How does a small helical protein grip a surface where exposed tryptophan, methionine and proline side chains lie among polar groups and charges? Covering the greasy parts is favorable, but polar groups stripped of water need new partners. This is the problem that thioredoxin poses to a 63-residue minibinder near its redox-active cysteines.

Target sequence: MVEVNEENFQKEVLEKSKEKPVLVDFWAEWCMPCLMLGPTLEKLEKKYNGKFILAKINVDQNQALASRYRIMSIPNVKLFKGGKEVDGFVGALPESEIVNFLEKNGCISIILP

Starting binder sequence: DKDLIKRFFKFAYYQYKFFLRFLRDEIRETGGKMSKEEIKKEFEDFLRNLYRNFVYFLEYVFN

Structure prediction before any mutation:
């Protein structure tokens, strides 16, 4: 997991996504559902042994990034591949639905459920 | 749990404030040219997302 801000977003999200999918979690401390989702995403990043990178962006500390990506509510998760946003979801999801999202986008290969 | 309910209302209040900031910024970016239909759509999307979070919270509290 990497903490991302305006200074490292280009390197840690856009450039890194050209080599490995980057899952970006837009969150804030006041967002109870974000605090439930974050640990689940970190667990999945570890479980899949770096098949994707988790990047976390605190929207209170990074208001310009949140505006640039048109974040109107949180939790907000965006998937970056090839230097661009390709998919995402809004709101907290159960782990199984997050796994399905990652599979749908080719970020992980799951042979068994 | 009453503390979880209070936390959700706090979340809803801050989420609403966050949405208002988003809407203000969008109106500024368009030079005040956002249509009533566009504003309505954004607010409907905000309410839909808030509802999903509320349903998830209820499932968490009661399951």
């Amino acid at each position: 997991m990497v903490e991302v801000n305006e200074e490292n977003f280009q390197k840690e999200v856009l450039e890194k996504s050209k080599e490995k999918p980057v899952l970006v979690d837009f969150w804030a401390e006041w967002c109870m559902p974000c605090l439930m989702l974050g640990p689940t995403l970190e667990k999945l990043e570890k479980k899949y042994n770096g098949k994707f990178i988790l990047a976390k962006i605190n929207v209170d500390q990074n208001q310009a990034l949140a505006s640039r990506y048109r974040i109107m509510s949180i939790p907000n998760v965006k998937l970056f591949k090839g230097g661009k946003e390709v998919d995402g979801f809004v709101g907290a999801l159960p782990e199984s639905e997050i796994v399905n999202f990652l599979e749908k986008n080719g970020c992980i290969s799951i042979i068994l459920p | 749990d009453k503390d979880l309910i209070k936390r959700f209302f706090k979340f809803a209040y801050y989420q609403y404030k966050f949405f208002l900031r988003f809407l203000r910024d969008e109106i500024r970016e368009t030079g005040g040219k956002m249509s009533k239909e566009e504003i309505k759509k954004e607010f409907e999307d905000f309410l839909r997302n808030l509802y999903r979070n509320f349903v998830y919270f209820l499932e968490y509290v009661f399951n």

All structures and binding effects here are computed estimates, and only experiments could confirm them. Each variant makes one mutation in the baseline, the best binder design so far.

What does F11L do in the binder's first helix?

Result: The variant ranks lower. Binder F11 lies against target W30, C31 and P33, and with leucine the complex cannot be modelled reliably. Leucine is hydrophobic too, so the ring's size or flat face may be what matters.

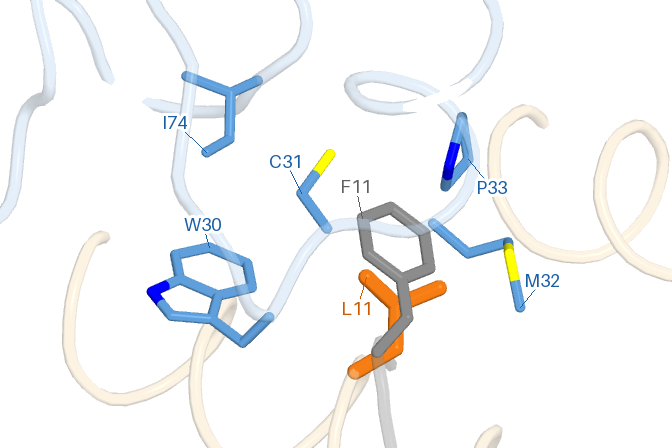
F11L, with the old side chain in gray, the new one in orange, and target W30, C31, M32, P33 and I74 in blue. In every panel, a dashed line is a polar contact in that particular model; the description keeps to bonds found in a majority of the models.

What comes of adding a hydroxyl in the second helix with F46Y?

Result: The ranking is essentially unchanged, so the baseline stays. Either ring only grazes target M72, and a new contact between binder R21 and target Q63 brings no evident benefit.

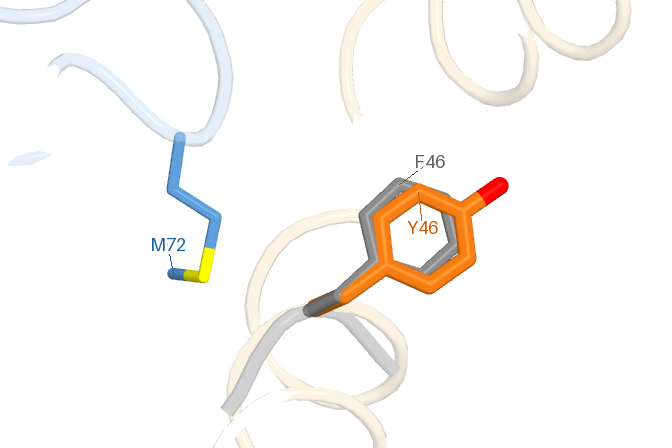
F46Y beside target M72.

How does F18S, in the first helix, fare?

Result: It is a large predicted loss. Binder F18 nestles among target W30, V59, I71, M72 and S73. The serine variant has no dependable pose, but such a small polar side chain would probably leave this mostly hydrophobic patch unfilled.

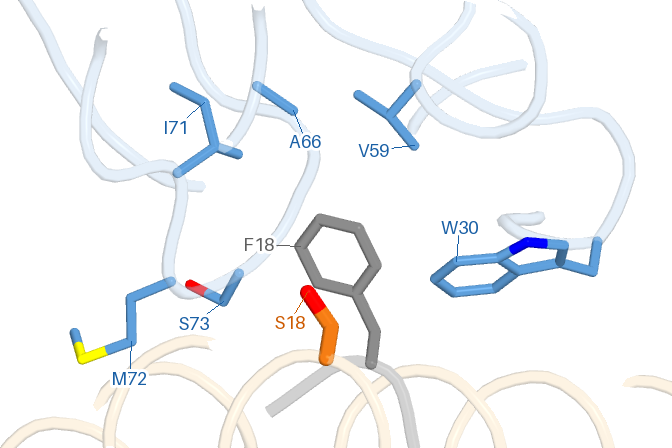
F18S among target W30, V59, A66, I71, M72 and S73.

What happens when N49W puts a large ring on the second helix?

Result: The predicted effect is negative. Binder N49 hydrogen-bonds to target S73 and touches V90. Tryptophan may give up that bond or crowd the site, though its placement is too uncertain to tell.

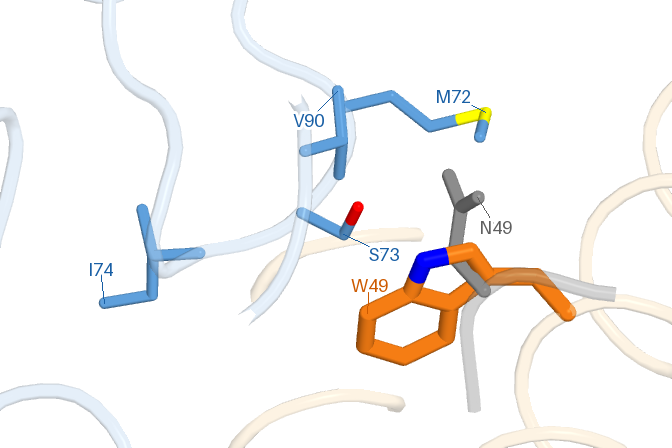
N49W near target M72, S73, I74 and V90.

What if F11R brings a positive charge to the first helix?

Result: This variant ranks far lower, and no reliable bound arrangement emerges. The largely nonpolar surface of target W30, C31 and P33, which phenylalanine covers, likely offers little to repay removing water from arginine.

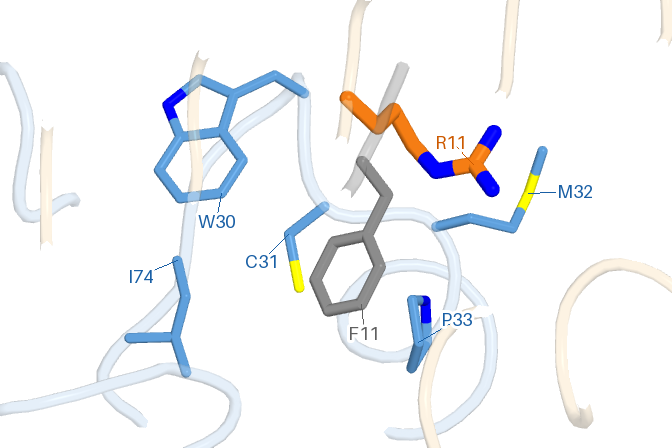
F11R with target W30, C31, M32, P33 and I74.

How does the charge reversal R7D, early in the first helix, play out?

Result: The predicted effect is neutral. Binder R7 rests on target M32, which the shorter aspartate hardly reaches, while binder R21 picks up target Q63. The arginine contact appears dispensable.

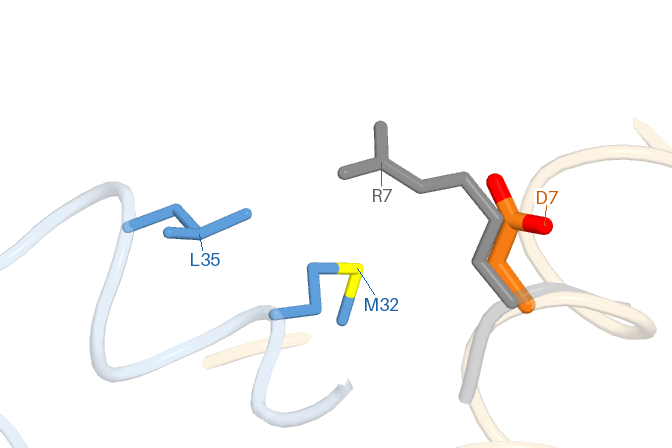
R7D next to target M32 and L35.

What does Y56I change on the second helix?

Result: It ranks about level with the baseline. Tyrosine touches target M36 and A92, whereas isoleucine keeps only A92. A smaller hydrophobic side chain seems sufficient here.

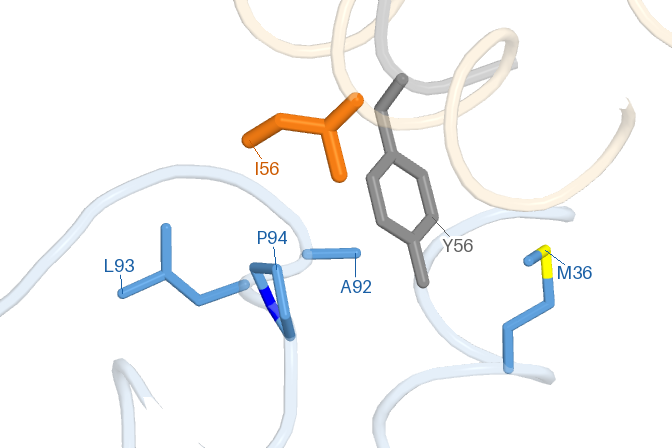
Y56I with target M36, A92, L93 and P94.

What is the effect of F11I, a branched side chain in the first helix?

Result: The predicted loss is large. The ring that covers target W30, C31 and P33 is gone, and the new pose is uncertain. Isoleucine branches close to the backbone, which may limit its reach and suit the helix less well than leucine.

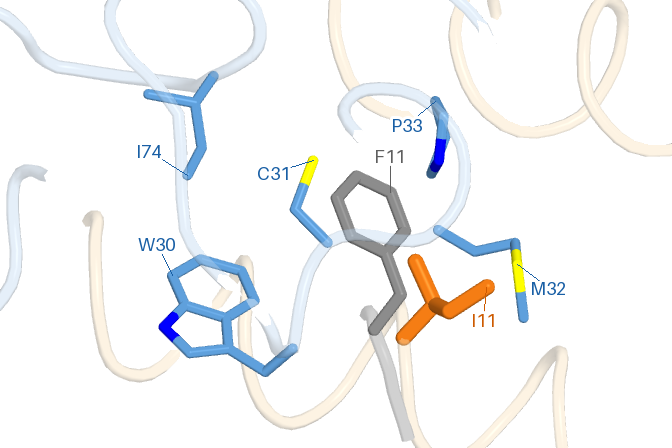
F11I alongside target W30, C31, M32, P33 and I74.

How about R7K, which keeps the positive charge?

Result: There is no appreciable change in rank. Lysine, like aspartate, only brushes target M32, again suggesting that neither this contact nor the charge counts for much.

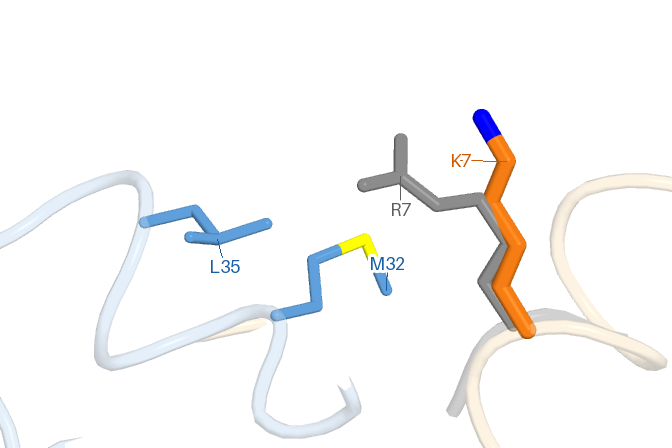
R7K near target M32 and L35.

What follows when Y14K replaces a first-helix ring with a flexible chain?

Result: The ranking holds steady. Both side chains lie against target W30, where lysine's methylene groups can plausibly stand in for the ring.

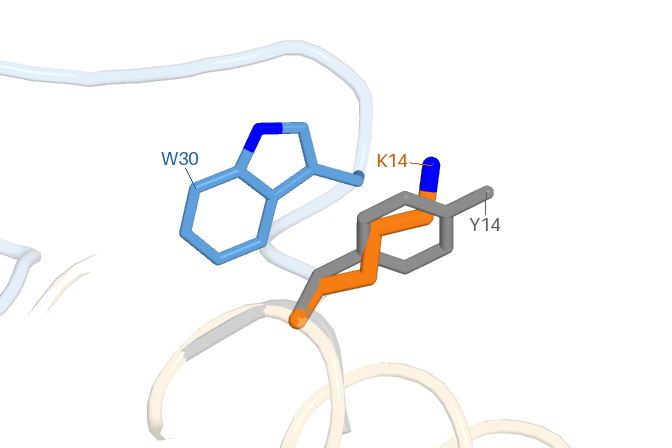
Y14K beside target W30.

What does E26L do toward the end of the first helix?

Result: Neither a gain nor a loss is predicted. Binder E26 forms a salt bridge with target R70, which leucine scarcely touches. Exposed salt bridges often add little because water competes for both charges, and that may apply here.

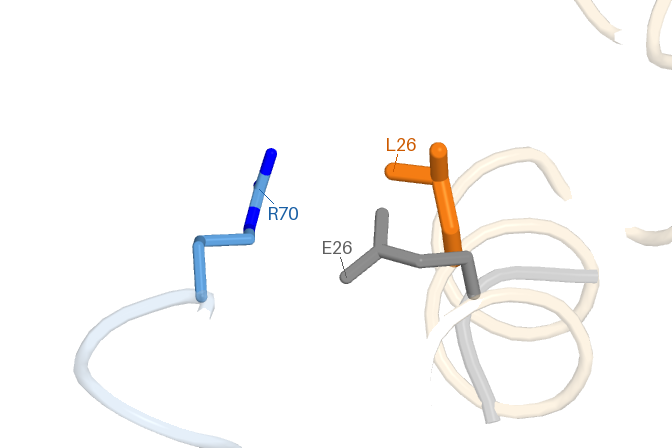
E26L next to target R70.

How does N53Q, which lengthens a second-helix amide, fare?

Result: It ranks higher and becomes the baseline. Asparagine contacts target P33, while glutamine, one methylene longer, meets target G91 instead. Binder D45 also loses contact with target M72. The extra reach may give a better fit against the loop around G91, though the contacts alone do not settle the cause.

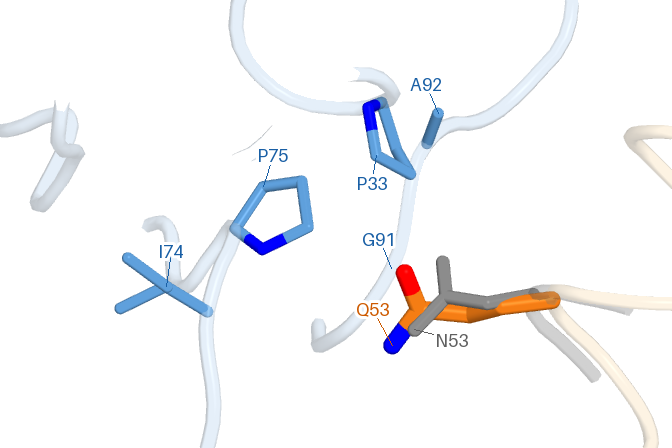
N53Q among target P33, I74, P75, G91 and A92.

With N53Q in place, what does F19I do in the first helix?

Result: The predicted effect is negative, so F19 stays. Both side chains touch target M72, and binder E42 now does too, but binder F18 loses its contact with target S73. The F19 ring may help seat its neighbor against this loop.

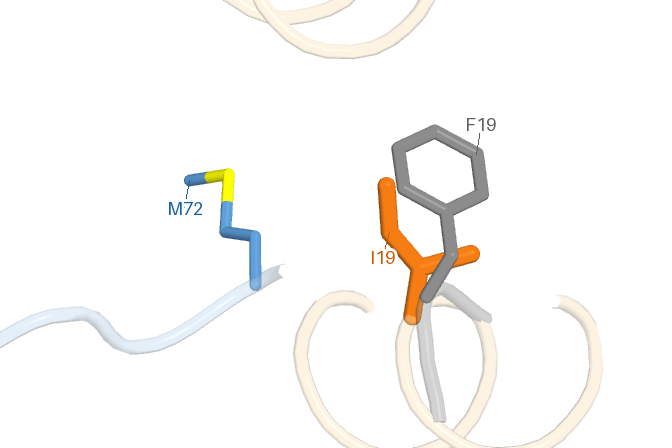
F19I beside target M72.

What happens when F22Q swaps a first-helix ring for an amide?

Result: It brings a large predicted gain and joins N53Q in the baseline. Phenylalanine leans on target R70 and M72. Glutamine hydrogen-bonds to the backbone of target A66 and I71 while fitting against both residues and M72. Satisfying backbone groups that a phenyl ring cannot bond with is the likely advantage.

The surrounding contacts shift as well. Binder F18, L23 and F46 gain target I74, M72 and S73, respectively, while binder R7 leaves target M32 and binder Y56 leaves target M36.

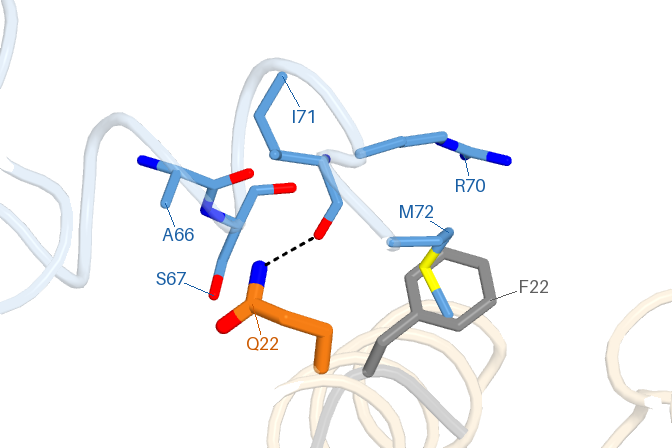
F22Q with target A66, S67, R70, I71 and M72.

How does F11M fare on the baseline carrying F22Q and N53Q?

Result: It ranks lower and is not kept. Methionine preserves the contacts with target W30, C31 and P33, while binder Q53 trades its contact with target G91 for a hydrogen bond to the backbone of target I74. Touching the same residues is apparently not enough, perhaps because a flexible chain covers them less well than a rigid ring.

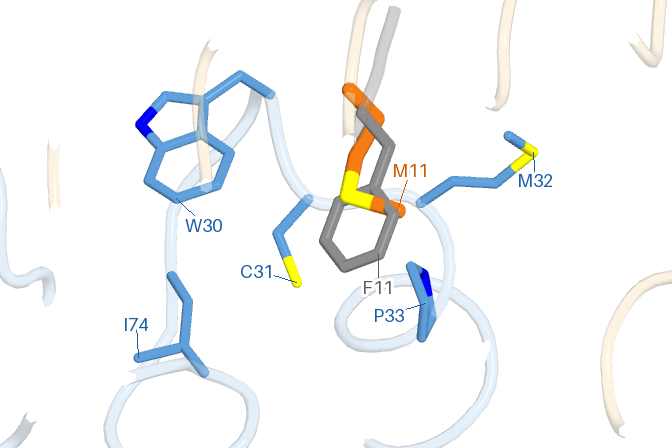
F11M near target W30, C31, M32, P33 and I74.

What comes of shortening a first-helix amide with Q15N?

Result: The variant ranks about the same, and Q15 stays. Asparagine loses the packing against target I74 but keeps the hydrogen bond to its backbone, along with the contacts to target W30 and S73. Elsewhere, binder R7 regains target M32 and binder Q22 bonds to target S67. The preserved backbone bond may explain why either amide serves.

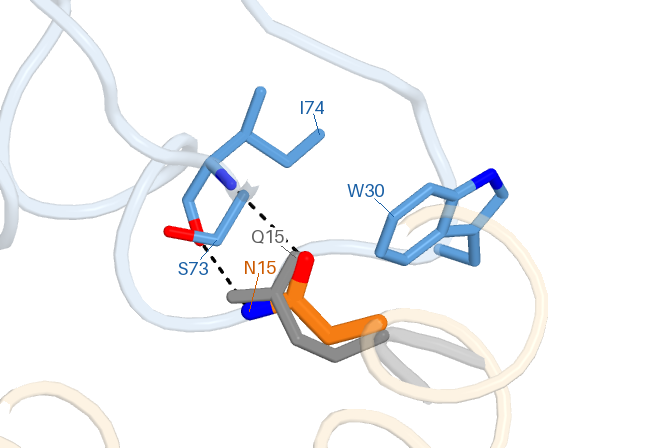
Q15N with target W30, S73 and I74.

What does Y14K do alongside F22Q and N53Q?

Result: The predicted effect is again neutral, leaving the baseline as it is. Lysine maintains the contact with target W30. Added contacts from binder R7 to target M32 and from binder Y56 to target L93 make no clear difference.

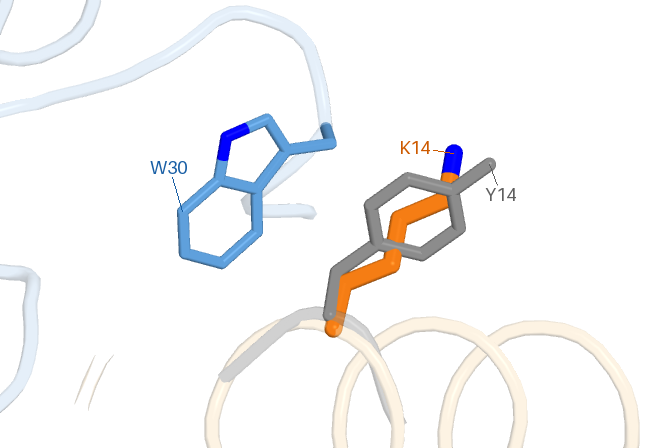
Y14K next to target W30.

The best design overall carries F22Q and N53Q. It ranks far higher than the starting binder, and its interface is predicted with confidence.

Final binder sequence: DKDLIKRFFKFAYYQYKFFLRQLRDEIRETGGKMSKEEIKKEFEDFLRNLYRQFVYFLEYVFN

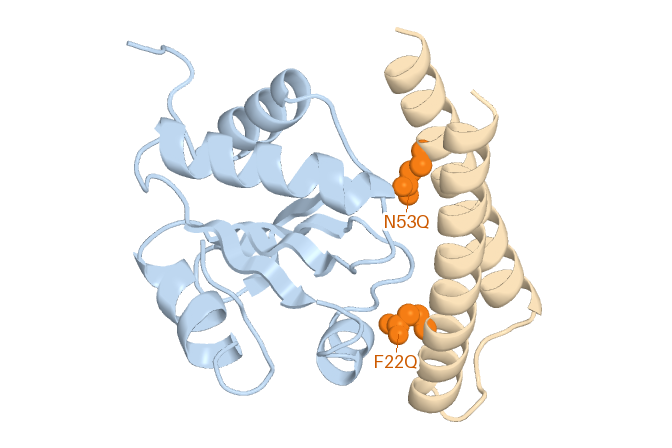
The whole final complex, with the target in pale blue, the binder in pale orange, and the side chains changed by F22Q and N53Q as orange spheres.

What, then, does this target want from a binder?

The predictions favor aromatic packing combined with amides that reach the target's backbone. The first helix supplies the key rings: F11 on target W30, C31 and P33, F18 among target W30, V59 and the I71 to I74 loop, and F19 on target M72. Beside them, glutamine at binder position 22 bonds to the backbone of target A66 and I71, and either amide at position 15 bonds to that of target I74. On the second helix, glutamine is preferred to asparagine at position 53, next to target G91.

Binder positions 7, 14, 26, 46 and 56 tolerate the mutations tried. The predictions disfavor aliphatic or positively charged replacements for F11, a small polar residue in place of F18, isoleucine in place of F19, and bulky tryptophan in place of N49.